The target is a type II toxin-antitoxin system VapC family toxin from Puniceicoccales, or possibly one domain of it.

Target sequence: MGGLRYLLDTSVYSQRLRRKPHPGVVQRWSEAGDASFAISIICEAEVLYGLEKKGTDRLWAEYRGFLQNKLVVLPLDRKVIEIYAKTKAEMQSNGHTVGEFDLLIAVTALANQLTLATLNVRDFSKVPDLQVEDWS

Starting antibody Fv, numbered sequentially along each chain (H: marks heavy-chain residues, L: light-chain residues, and target residues have no prefix): VH: EVQLVESGGGLVQPGGSLRLSCATSGYISSNYYTHWVRQAPGKGLEWVASIRGDGSSINYNQRFKGRFTISLDKSKRTAYLQMNSLRAEDTAVYYCASGRYLVLHYWGQGTLVTVSS VL: DIQMTQSPSSLSASVGDRVTITCRASQSVIFMGRNLLHWYQQKPGKAPKVLISYADDLESGVPSRFSGSGSGTDFTLTISSLQPEDFATYYCQHNLNMVTTFGQGTKVEIK

Predicted complex (target, then binder):
């Protein structure tokens, strides 16, 4: 019963649906356990979009069995949105950009004092004050 | 080329203590694990402990009941195995090994620990 | 605790023979769809060397005559045509739940 430690980005979260998940994700997930993880509501939206676009009956069953309602889902509440606005302005003044969904996921981690777990560390390298862990 | 070199083995009396070192040369990332694995003469491999390169995960074989402690000095790129309350059955070659995802890709040559009156 | 049992404990074979070694776990070693089961070779007086990870993934630099198969509790290491350098002891290993356990080993000897 540990408290939350990690926010999983979509690259990590979606591994649960892969036939051959990335071994780094398998290892860290086993080590830390479900109780340590949260996702952003944006991350869940991305997975649901993927299922609506290309989901088979089997993939939907796997989502419902292994992912749906299994992890804490953090909302885009007022605190997250305020940090988003501040962070985006700071990054733009420094000439940096990141995709909007990735930024919303990143600032959800900041607002909740979580380490972002990802397979795509470079996507998040320019986000100020973000703690990022490479699960590859 | 990654190389691991164990040191600190030798003869010790029952009840004694010994600290083994595992020095790493070459490229190794902080998300690798370092392991201690032992092999008694003529016997198979027995895992002792593992530690992640960033220190965030430490795991032990429960058979040693807290007598052995693994640790890491990141600045020296050296892992240690502190062995206390040694017994004759702890006599073995002690290997350090390293790799990602608890797969043991790199191994040292081993260091012999003999526990004898 | 997961027990790992290899069969046979030893075997004799000639160069060119097809050799199979089995490893049985007392419970499934699958986590997130991956078999957390690996194979090692150890020659006398030397440290072990990993051959195969995750049941069937051949490690870099390992000859293609080595292959692994199986899932869950039952696993096989196959050497399709035994070479002089393959006479060694072979170990399976699991790492489920962050616990590492080796099988007792299988010694492959020259006939």
């Amino acid at each position: 019963m540990g408290g939350l430690r990690y926010l999983l980005d979509t690259s990590v979260y979606s591994q649960r649906l892969r036939r051959k998940p990335h071994p780094g994700v398998v290892q860290r997930w086993s080590e830390a356990g479900d109780a340590s993880f949260a996702i952003s509501i944006i991350c869940e939206a991305e997975v649901l979009y993927g299922l609506e676009k290309k989901g088979t009956d089997r993939l939907w069953a796997e989502y419902r069995g292994f992912l749906q309602n299994k992890l804490v889902v953090l909302p885009l509440d007022r605190k997250v949105i305020e940090i988003y606005a501040k962070t985006k302005a700071e990054m733009q003044s420094n000439g940096h950009t990141v995709g909007e969904f990735d930024l919303l996921i990143a600032v959800t981690a900041l607002a909740n004092q979580l380490t972002l777990a990802t397979l795509n560390v470079r996507d998040f390298s320019k986000v100020p004050d973000l703690q990022v862990e490479d699960w590859s | 080329e990654v190389q691991l070199v164990e040191s600190g083995g030798g003869l010790v009396q029952p009840g004694g203590s010994l600290r083994l070192s595992c020095a790493t040369s070459g490229y190794i990332s902080s998300n690798y694990y370092t392991h201690w694995v032992r092999q008694a003469p003529g016997k198979g491999l027995e895992w002792v402990a593992s530690i992640r390169g960033d220190g965030s995960s430490i795991n032990y074989n429960q058979r040693f009941k807290g007598r052995f402690t693994i640790s890491l000095d990141k600045s020296k790129r050296t892992a240690y195995l502190q062995m206390n309350s040694l017994r004759a059955e702890d006599t073995a070659v002690y290997y350090c090994a390293s790799g990602r995802y608890l797969v043991l890709h790199y191994w040292g040559q081993g260091t012999l620990v003999t526990v004898s009156s | 605790d997961i027990q790992m049992t290899q069969s046979p404990s030893s075997l004799s074979a000639s160069v060119g023979d097809r050799v199979t070694i089995t490893c049985r776990a007392s419970q499934s070693v699958i986590f997130m769809g991956r078999n957390l089961l690996h194979w090692y070779q150890q020659k006398p007086g030397k440290a072990p060397k990993v051959l195969i990870s995750y049941a069937d993934d051949l490690e870099s630099g390992v000859p293609s005559r080595f292959s692994g198969s199986g899932s869950g509790t039952d696993f096989t290491l196959t050497i399709s045509s035994l070479q002089p350098e393959d006479f060694a002891t072979y170990y399976c290993q699991h790492n489920l739940n962050m616990v590492t356990t080796f099988g007792q080993g299988t010694k492959v000897e020259i006939k």

Every effect described here rests on a computed assessment of a predicted complex, so neither structures nor outcomes were measured.

Step 1 changed L:aspartate 57 to tryptophan in CDR-L2, and predicted affinity decreased sharply. The aspartate had formed a salt bridge with Lys20, on a target loop, whereas the tryptophan found no steady partner. A bulky, neutral ring cannot replace a carboxylate opposite a lysine, so the lost charge pairing was the likely cause. The starting Fv remained the working design.

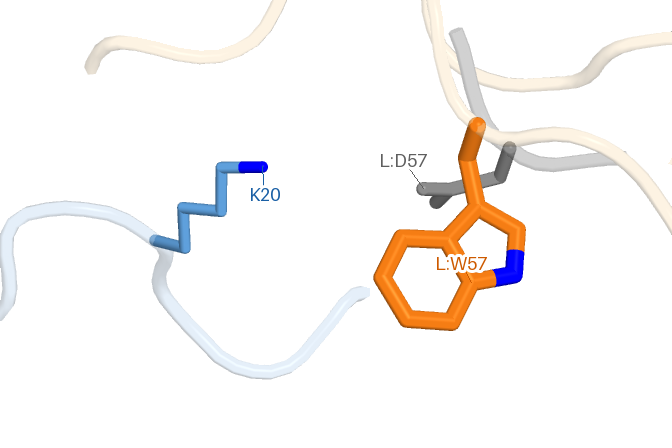
L:aspartate 57 to tryptophan near Lys20, with the old side chain in gray, the new one in orange and target residues in blue. Dashes in these pictures mark polar contacts in a single prediction; a bond that most other predictions lack is treated as absent in the text.

Step 2 combined H:arginine 52 to glutamine, L:phenylalanine 31 to leucine and L:aspartate 56 to tyrosine. The variant ranked far lower and was dropped. H:Arg52 in CDR-H2 had rested against Arg28 despite their like charges, L:Phe31 in CDR-L1 had covered Val26, Trp29 and Ser30 on a target helix, and L:Asp56 had only grazed Lys20. The model could not place the variant reliably, leaving no new contacts from which to assign blame.

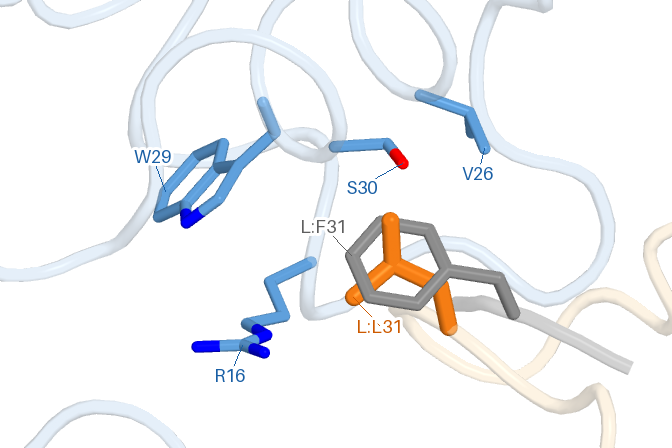
L:phenylalanine 31 to leucine, with Arg16, Val26, Trp29 and Ser30.

In step 3, L:glycine 33 to leucine and L:arginine 34 to serine, both in CDR-L1, left the ranking essentially unchanged. The leucine merely brushed Arg18, Arg19 and Glu62. L:Arg34 had lain against Lys20 and Val26 and hydrogen-bonded to the Pro21 backbone, and the serine kept only the Val26 contact. Relief from having a positive charge beside Lys20 may have offset the lost interactions. Neither mutation was kept.

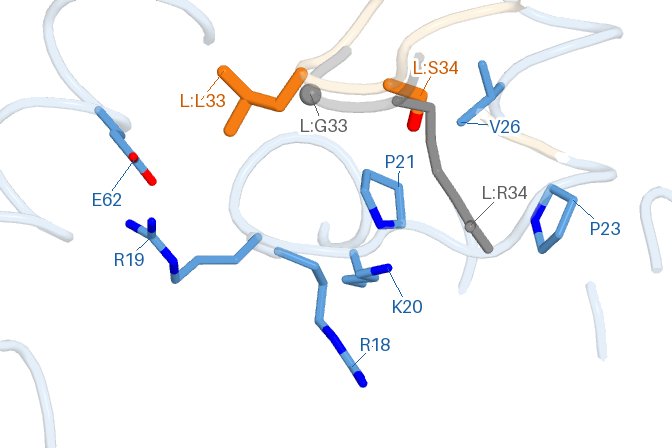
L:arginine 34 to serine and L:glycine 33 to leucine, with Arg19, Lys20, Pro21 and Val26.

Step 4 brought together H:tyrosine 33 to arginine, H:tyrosine 101 to aspartate and L:phenylalanine 31 to leucine, for a large predicted loss. H:Tyr33 in CDR-H1 had hydrogen-bonded to Glu31, and H:Tyr101 in CDR-H3 had packed against Pro23, Gly24 and Ser136. No dependable model of the new complex emerged. Proline and glycine offer a surface well suited to a flat ring and poorly suited to a small charged group, which made the aspartate a plausible contributor.

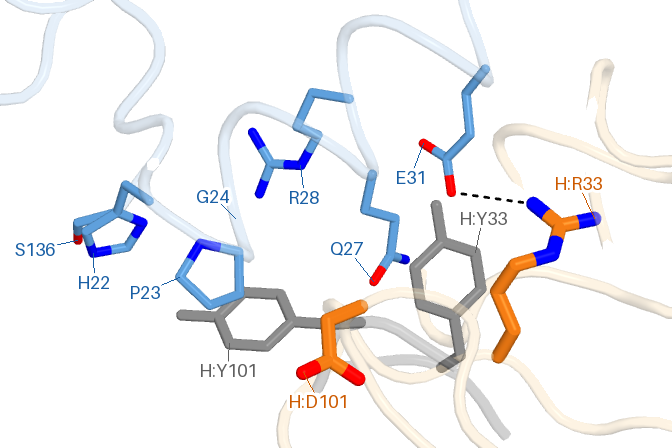
H:tyrosine 101 to aspartate and H:tyrosine 33 to arginine, with Pro23, Gly24, Glu31 and Ser136.

Step 5 tried H:serine 57 to lysine, H:tyrosine 101 to glutamate and L:arginine 34 to phenylalanine, and ranked far worse. The mutations replaced a CDR-H2 serine that had hydrogen-bonded to Glu31, the ring over Pro23 and the arginine beside Lys20. The binding geometry was again too uncertain to read, although this variant shared with the previous one an acid in place of H:Tyr101.

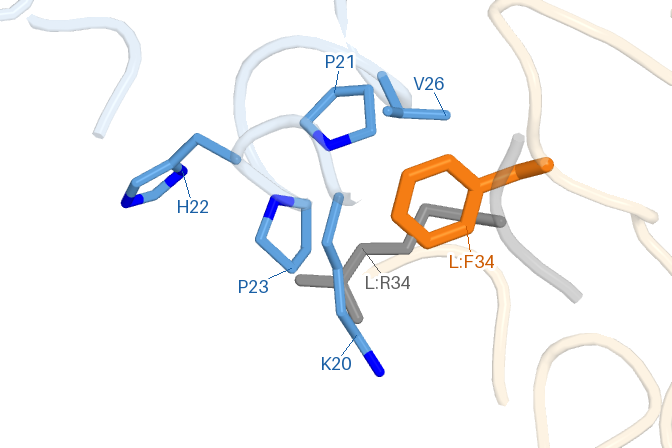
L:arginine 34 to phenylalanine, with Lys20, Pro21, Pro23 and Val26.

With L:tyrosine 54 to aspartate and L:asparagine 97 to aspartate in step 6, predicted affinity decreased steeply. L:Tyr54 in CDR-L2 had packed on Pro23, while L:Asn97 in CDR-L3 had made only glancing contact with Ser30. The variant had no trustworthy placement, but trading a ring against proline for a charge seemed the more disruptive mutation. The working design was still the starting one.

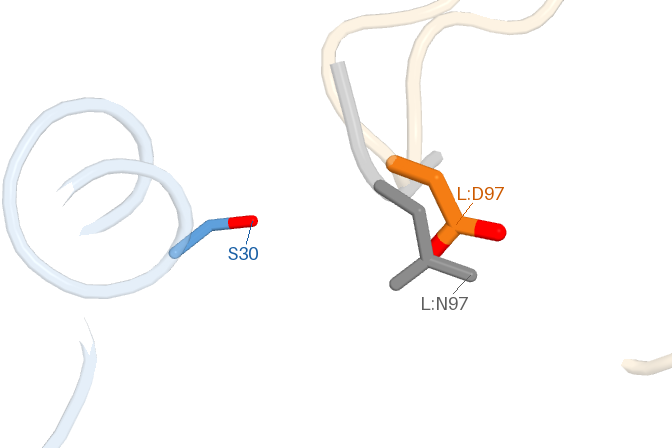
L:asparagine 97 to aspartate near Ser30, with the variant laid onto the earlier design's pose.

Step 7 paired H:serine 57 to histidine with L:arginine 34 to alanine and gave a predicted gain. The histidine still lay against Glu31, though without the serine's hydrogen bond. The alanine settled on Pro21 and removed the positive charge next to Lys20. Elsewhere, H:Arg52 shifted its packing from Arg28 to Glu31, and H:Asn31 exchanged its hydrogen bond to Ser136 for a backbone hydrogen bond to Gln27. Better charge matching may have helped, but serine at L:34 had also removed the arginine without a net benefit, so neither mutation could take sole credit. Both entered the working design.

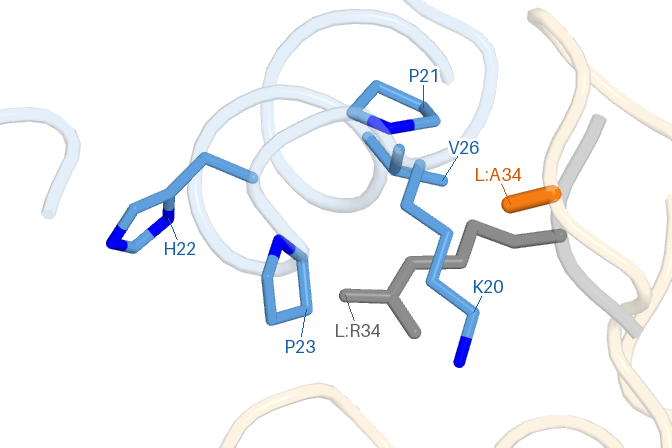
L:arginine 34 to alanine, with Lys20, Pro21, Pro23 and Val26.

Step 8 introduced H:tyrosine 101 to isoleucine, L:tyrosine 54 to phenylalanine and L:aspartate 56 to glutamine. It ranked lower and was set aside. In the working design, H:Tyr101 spanned His22, Pro23, Gly24 and Ser136, but the isoleucine reached only Pro23 and Gln27. L:Asp56 had by now formed a salt bridge with Lys20, which the glutamine gave up. The phenylalanine preserved the packing on Pro23, so the other mutations were the likelier causes.

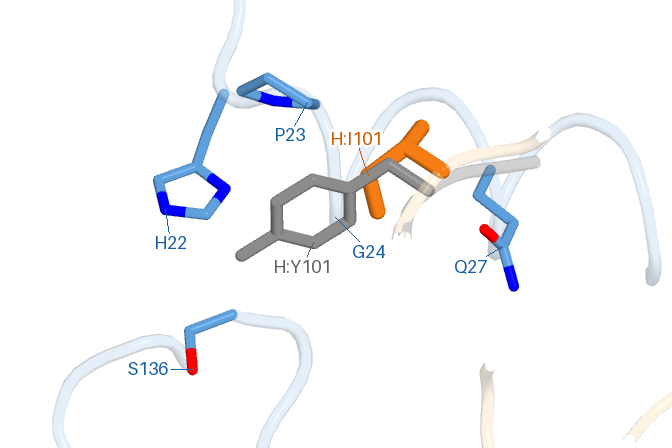
H:tyrosine 101 to isoleucine, with His22, Pro23, Gly24, Gln27 and Ser136.

Step 9 made a single mutation, H:tyrosine 33 to leucine, and predicted affinity increased. The tyrosine had both packed against Glu31 and hydrogen-bonded to it, whereas the leucine only skimmed Gln27 and Glu31. H:Asn31 regained its hydrogen bond to the Ser136 backbone. These contacts did not clearly explain the gain, which showed that a modelled hydrogen bond can be expendable. The leucine was carried forward.

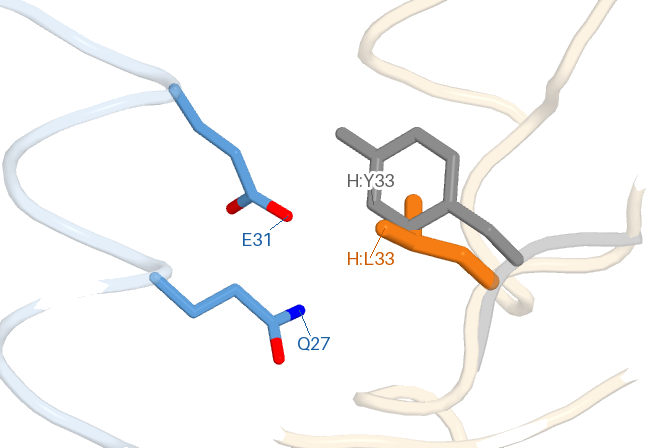
H:tyrosine 33 to leucine, with Gln27 and Glu31.

In step 10, H:serine 30 to threonine, H:histidine 105 to glutamine and L:methionine 32 to isoleucine produced no appreciable change in rank. Neither heavy-chain position touched the target steadily, before or after. In CDR-L1, the isoleucine kept the methionine's contacts with Arg16, Val26 and Trp29 and added Val25, suggesting that this largely nonpolar patch accepted either side chain. The working design stayed as it was.

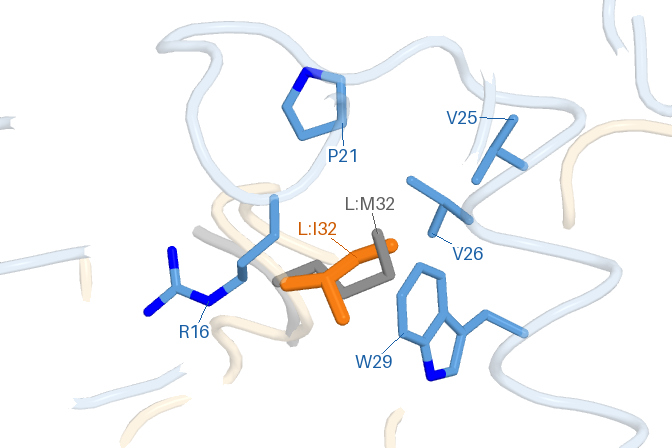
L:methionine 32 to isoleucine, with Arg16, Val25, Val26 and Trp29.

Step 11 combined L:phenylalanine 31 to leucine, L:methionine 32 to isoleucine and L:threonine 100 to tyrosine, and the variant ranked higher. L:Leu31 packed on Trp29 and Ser30 as the phenylalanine had, and L:Ile32 held Arg16, Val26 and Trp29. Position L:100 in CDR-L3 had no steady target contact with either residue. Nearby, L:Ala34 picked up Val26, while H:Asn31 lost its bond to Ser136. The branched side chains may have fitted the helix better together, but the isoleucine had brought no net gain in step 10, and an indirect effect of the tyrosine remained possible. All three joined the working design, so leucine at L:31, also present in steps 2 and 4, was acceptable at least in this setting.

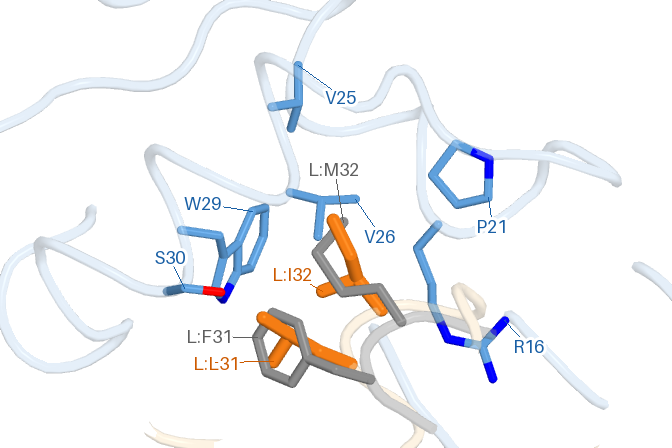
L:methionine 32 to isoleucine and L:phenylalanine 31 to leucine, with Arg16, Val26, Trp29 and Ser30.

Step 12 changed H:arginine 52 to glycine, H:arginine 100 to proline and H:tyrosine 101 to leucine. A large predicted loss followed, and the variant was discarded. The mutations removed a salt bridge that H:Arg52 now made with Glu31, along with the broad packing of the H:Tyr101 ring. H:Arg100 had scarcely met Gln27, but proline restricts the backbone and could have reshaped CDR-H3. Without a credible model of the complex, these effects could not be separated.

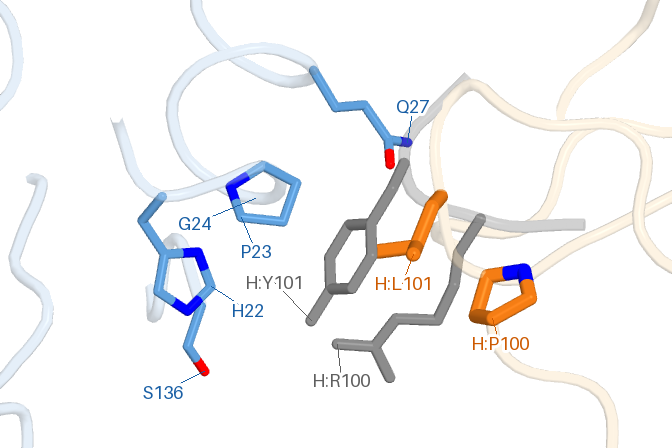
H:tyrosine 101 to leucine and H:arginine 100 to proline, laid onto the earlier design's pose, with His22, Pro23, Gly24, Gln27 and Ser136.

After H:leucine 33 to tryptophan and L:aspartate 56 to glycine in step 13, predicted affinity held about level. Unlike the leucine, the tryptophan packed on Glu31 and hydrogen-bonded to it, although H:His57 lost its own contact there. The glycine gave up the salt bridge to Lys20. Gains and losses may have cancelled, or neither position mattered much here. The mutations were not adopted.

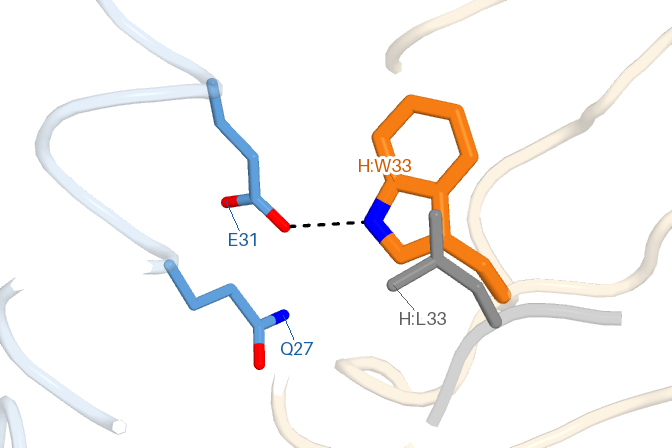
H:leucine 33 to tryptophan, with Gln27 and Glu31.

Step 14 tested H:tyrosine 101 to arginine, L:glycine 33 to isoleucine and L:aspartate 56 to glutamate, and ranked much worse than the working design. The arginine retained Pro23, Gly24 and the backbone hydrogen bond to Gln27, but lost His22 and Ser136. The new isoleucine pressed on Arg19 and Pro21, while neighbouring L:Ile32 left Val26. The glutamate, despite its charge, did not keep the Lys20 salt bridge. Since that bridge had been lost without net cost in step 13, the missing ring or crowding in CDR-L1 seemed more likely to be responsible.

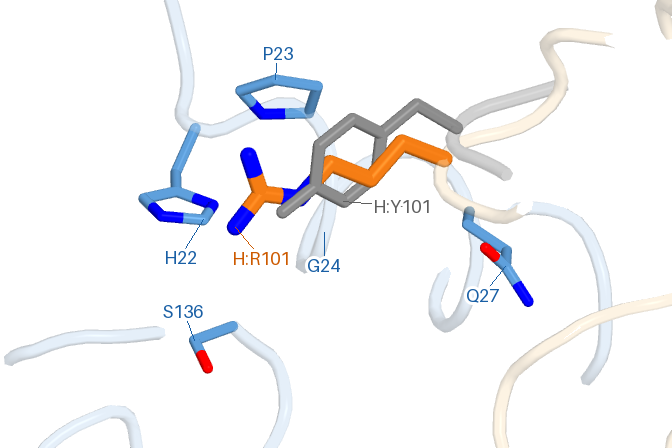
H:tyrosine 101 to arginine, with His22, Pro23, Gly24, Gln27 and Ser136.

Step 15 made the mutations H:tyrosine 101 to glutamate, L:isoleucine 32 to valine and L:methionine 98 to glutamine, and predicted affinity decreased greatly. The glutamate kept only Pro23 and the backbone bond to Gln27. The shorter valine held Arg16 and Trp29 but touched Gln15 instead of Val26. In CDR-L3, the glutamine packed on Ser30 and Glu31 just as the methionine had. Reduced coverage of the helix at H:101 and L:32 was the most plausible explanation, and none of the mutations was retained.

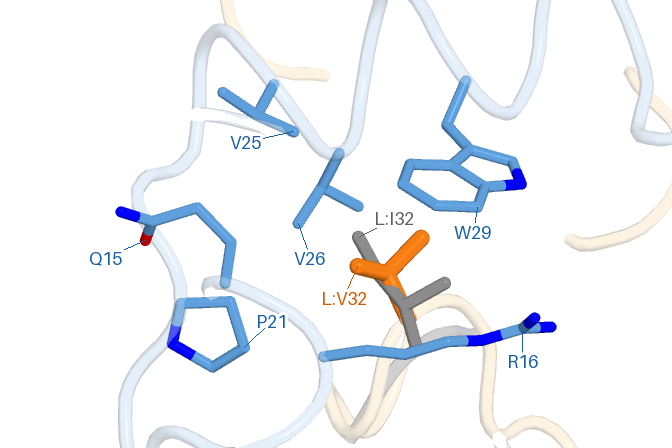
L:isoleucine 32 to valine, with Gln15, Arg16, Val26 and Trp29.

The best design overall came from step 11 and ranked far higher than the start, with a confidently predicted interface. It carried H:Leu33, H:His57, L:Leu31, L:Ile32, L:Ala34 and L:Tyr100.

Final sequence: VH: EVQLVESGGGLVQPGGSLRLSCATSGYISSNYLTHWVRQAPGKGLEWVASIRGDGSHINYNQRFKGRFTISLDKSKRTAYLQMNSLRAEDTAVYYCASGRYLVLHYWGQGTLVTVSS VL: DIQMTQSPSSLSASVGDRVTITCRASQSVILIGANLLHWYQQKPGKAPKVLISYADDLESGVPSRFSGSGSGTDFTLTISSLQPEDFATYYCQHNLNMVYTFGQGTKVEIK

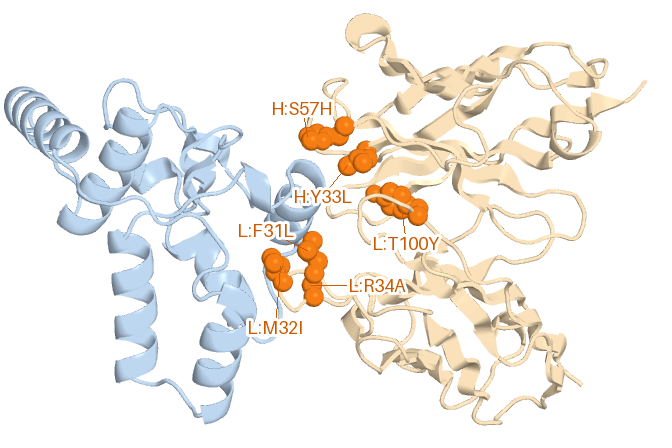
The whole final complex, with the target in pale blue, the binder in pale orange and side chains that differ from the start as orange spheres.

On this target, the predictions favor a binder that covers the helix from Pro23 to Glu31 with nonpolar side chains and places complementary charges at either end. Aromatic rings suit the Pro23 end, with tyrosine at H:101 and a ring at L:54. Every variant that replaced H:Tyr101 ranked lower, although each carried other mutations too. Along the helix, the favored arrangement has H:Leu102 on Gln27, L:Met98 on Ser30 and Glu31, and leucine at L:31 with isoleucine at L:32 around Val26 and Trp29.

Beside Lys20, the predictions favor aspartate at L:57, with the one at L:56 apparently less critical, and a small, neutral residue at L:34. Around Glu31, they favor arginine and histidine at H:52 and H:57, and leucine over tyrosine at H:33. The changes to avoid are putting a bulky neutral residue in place of L:Asp57 and, less certainly, swapping the rings on Pro23 for charged or aliphatic side chains or stripping H:52 of its positive charge.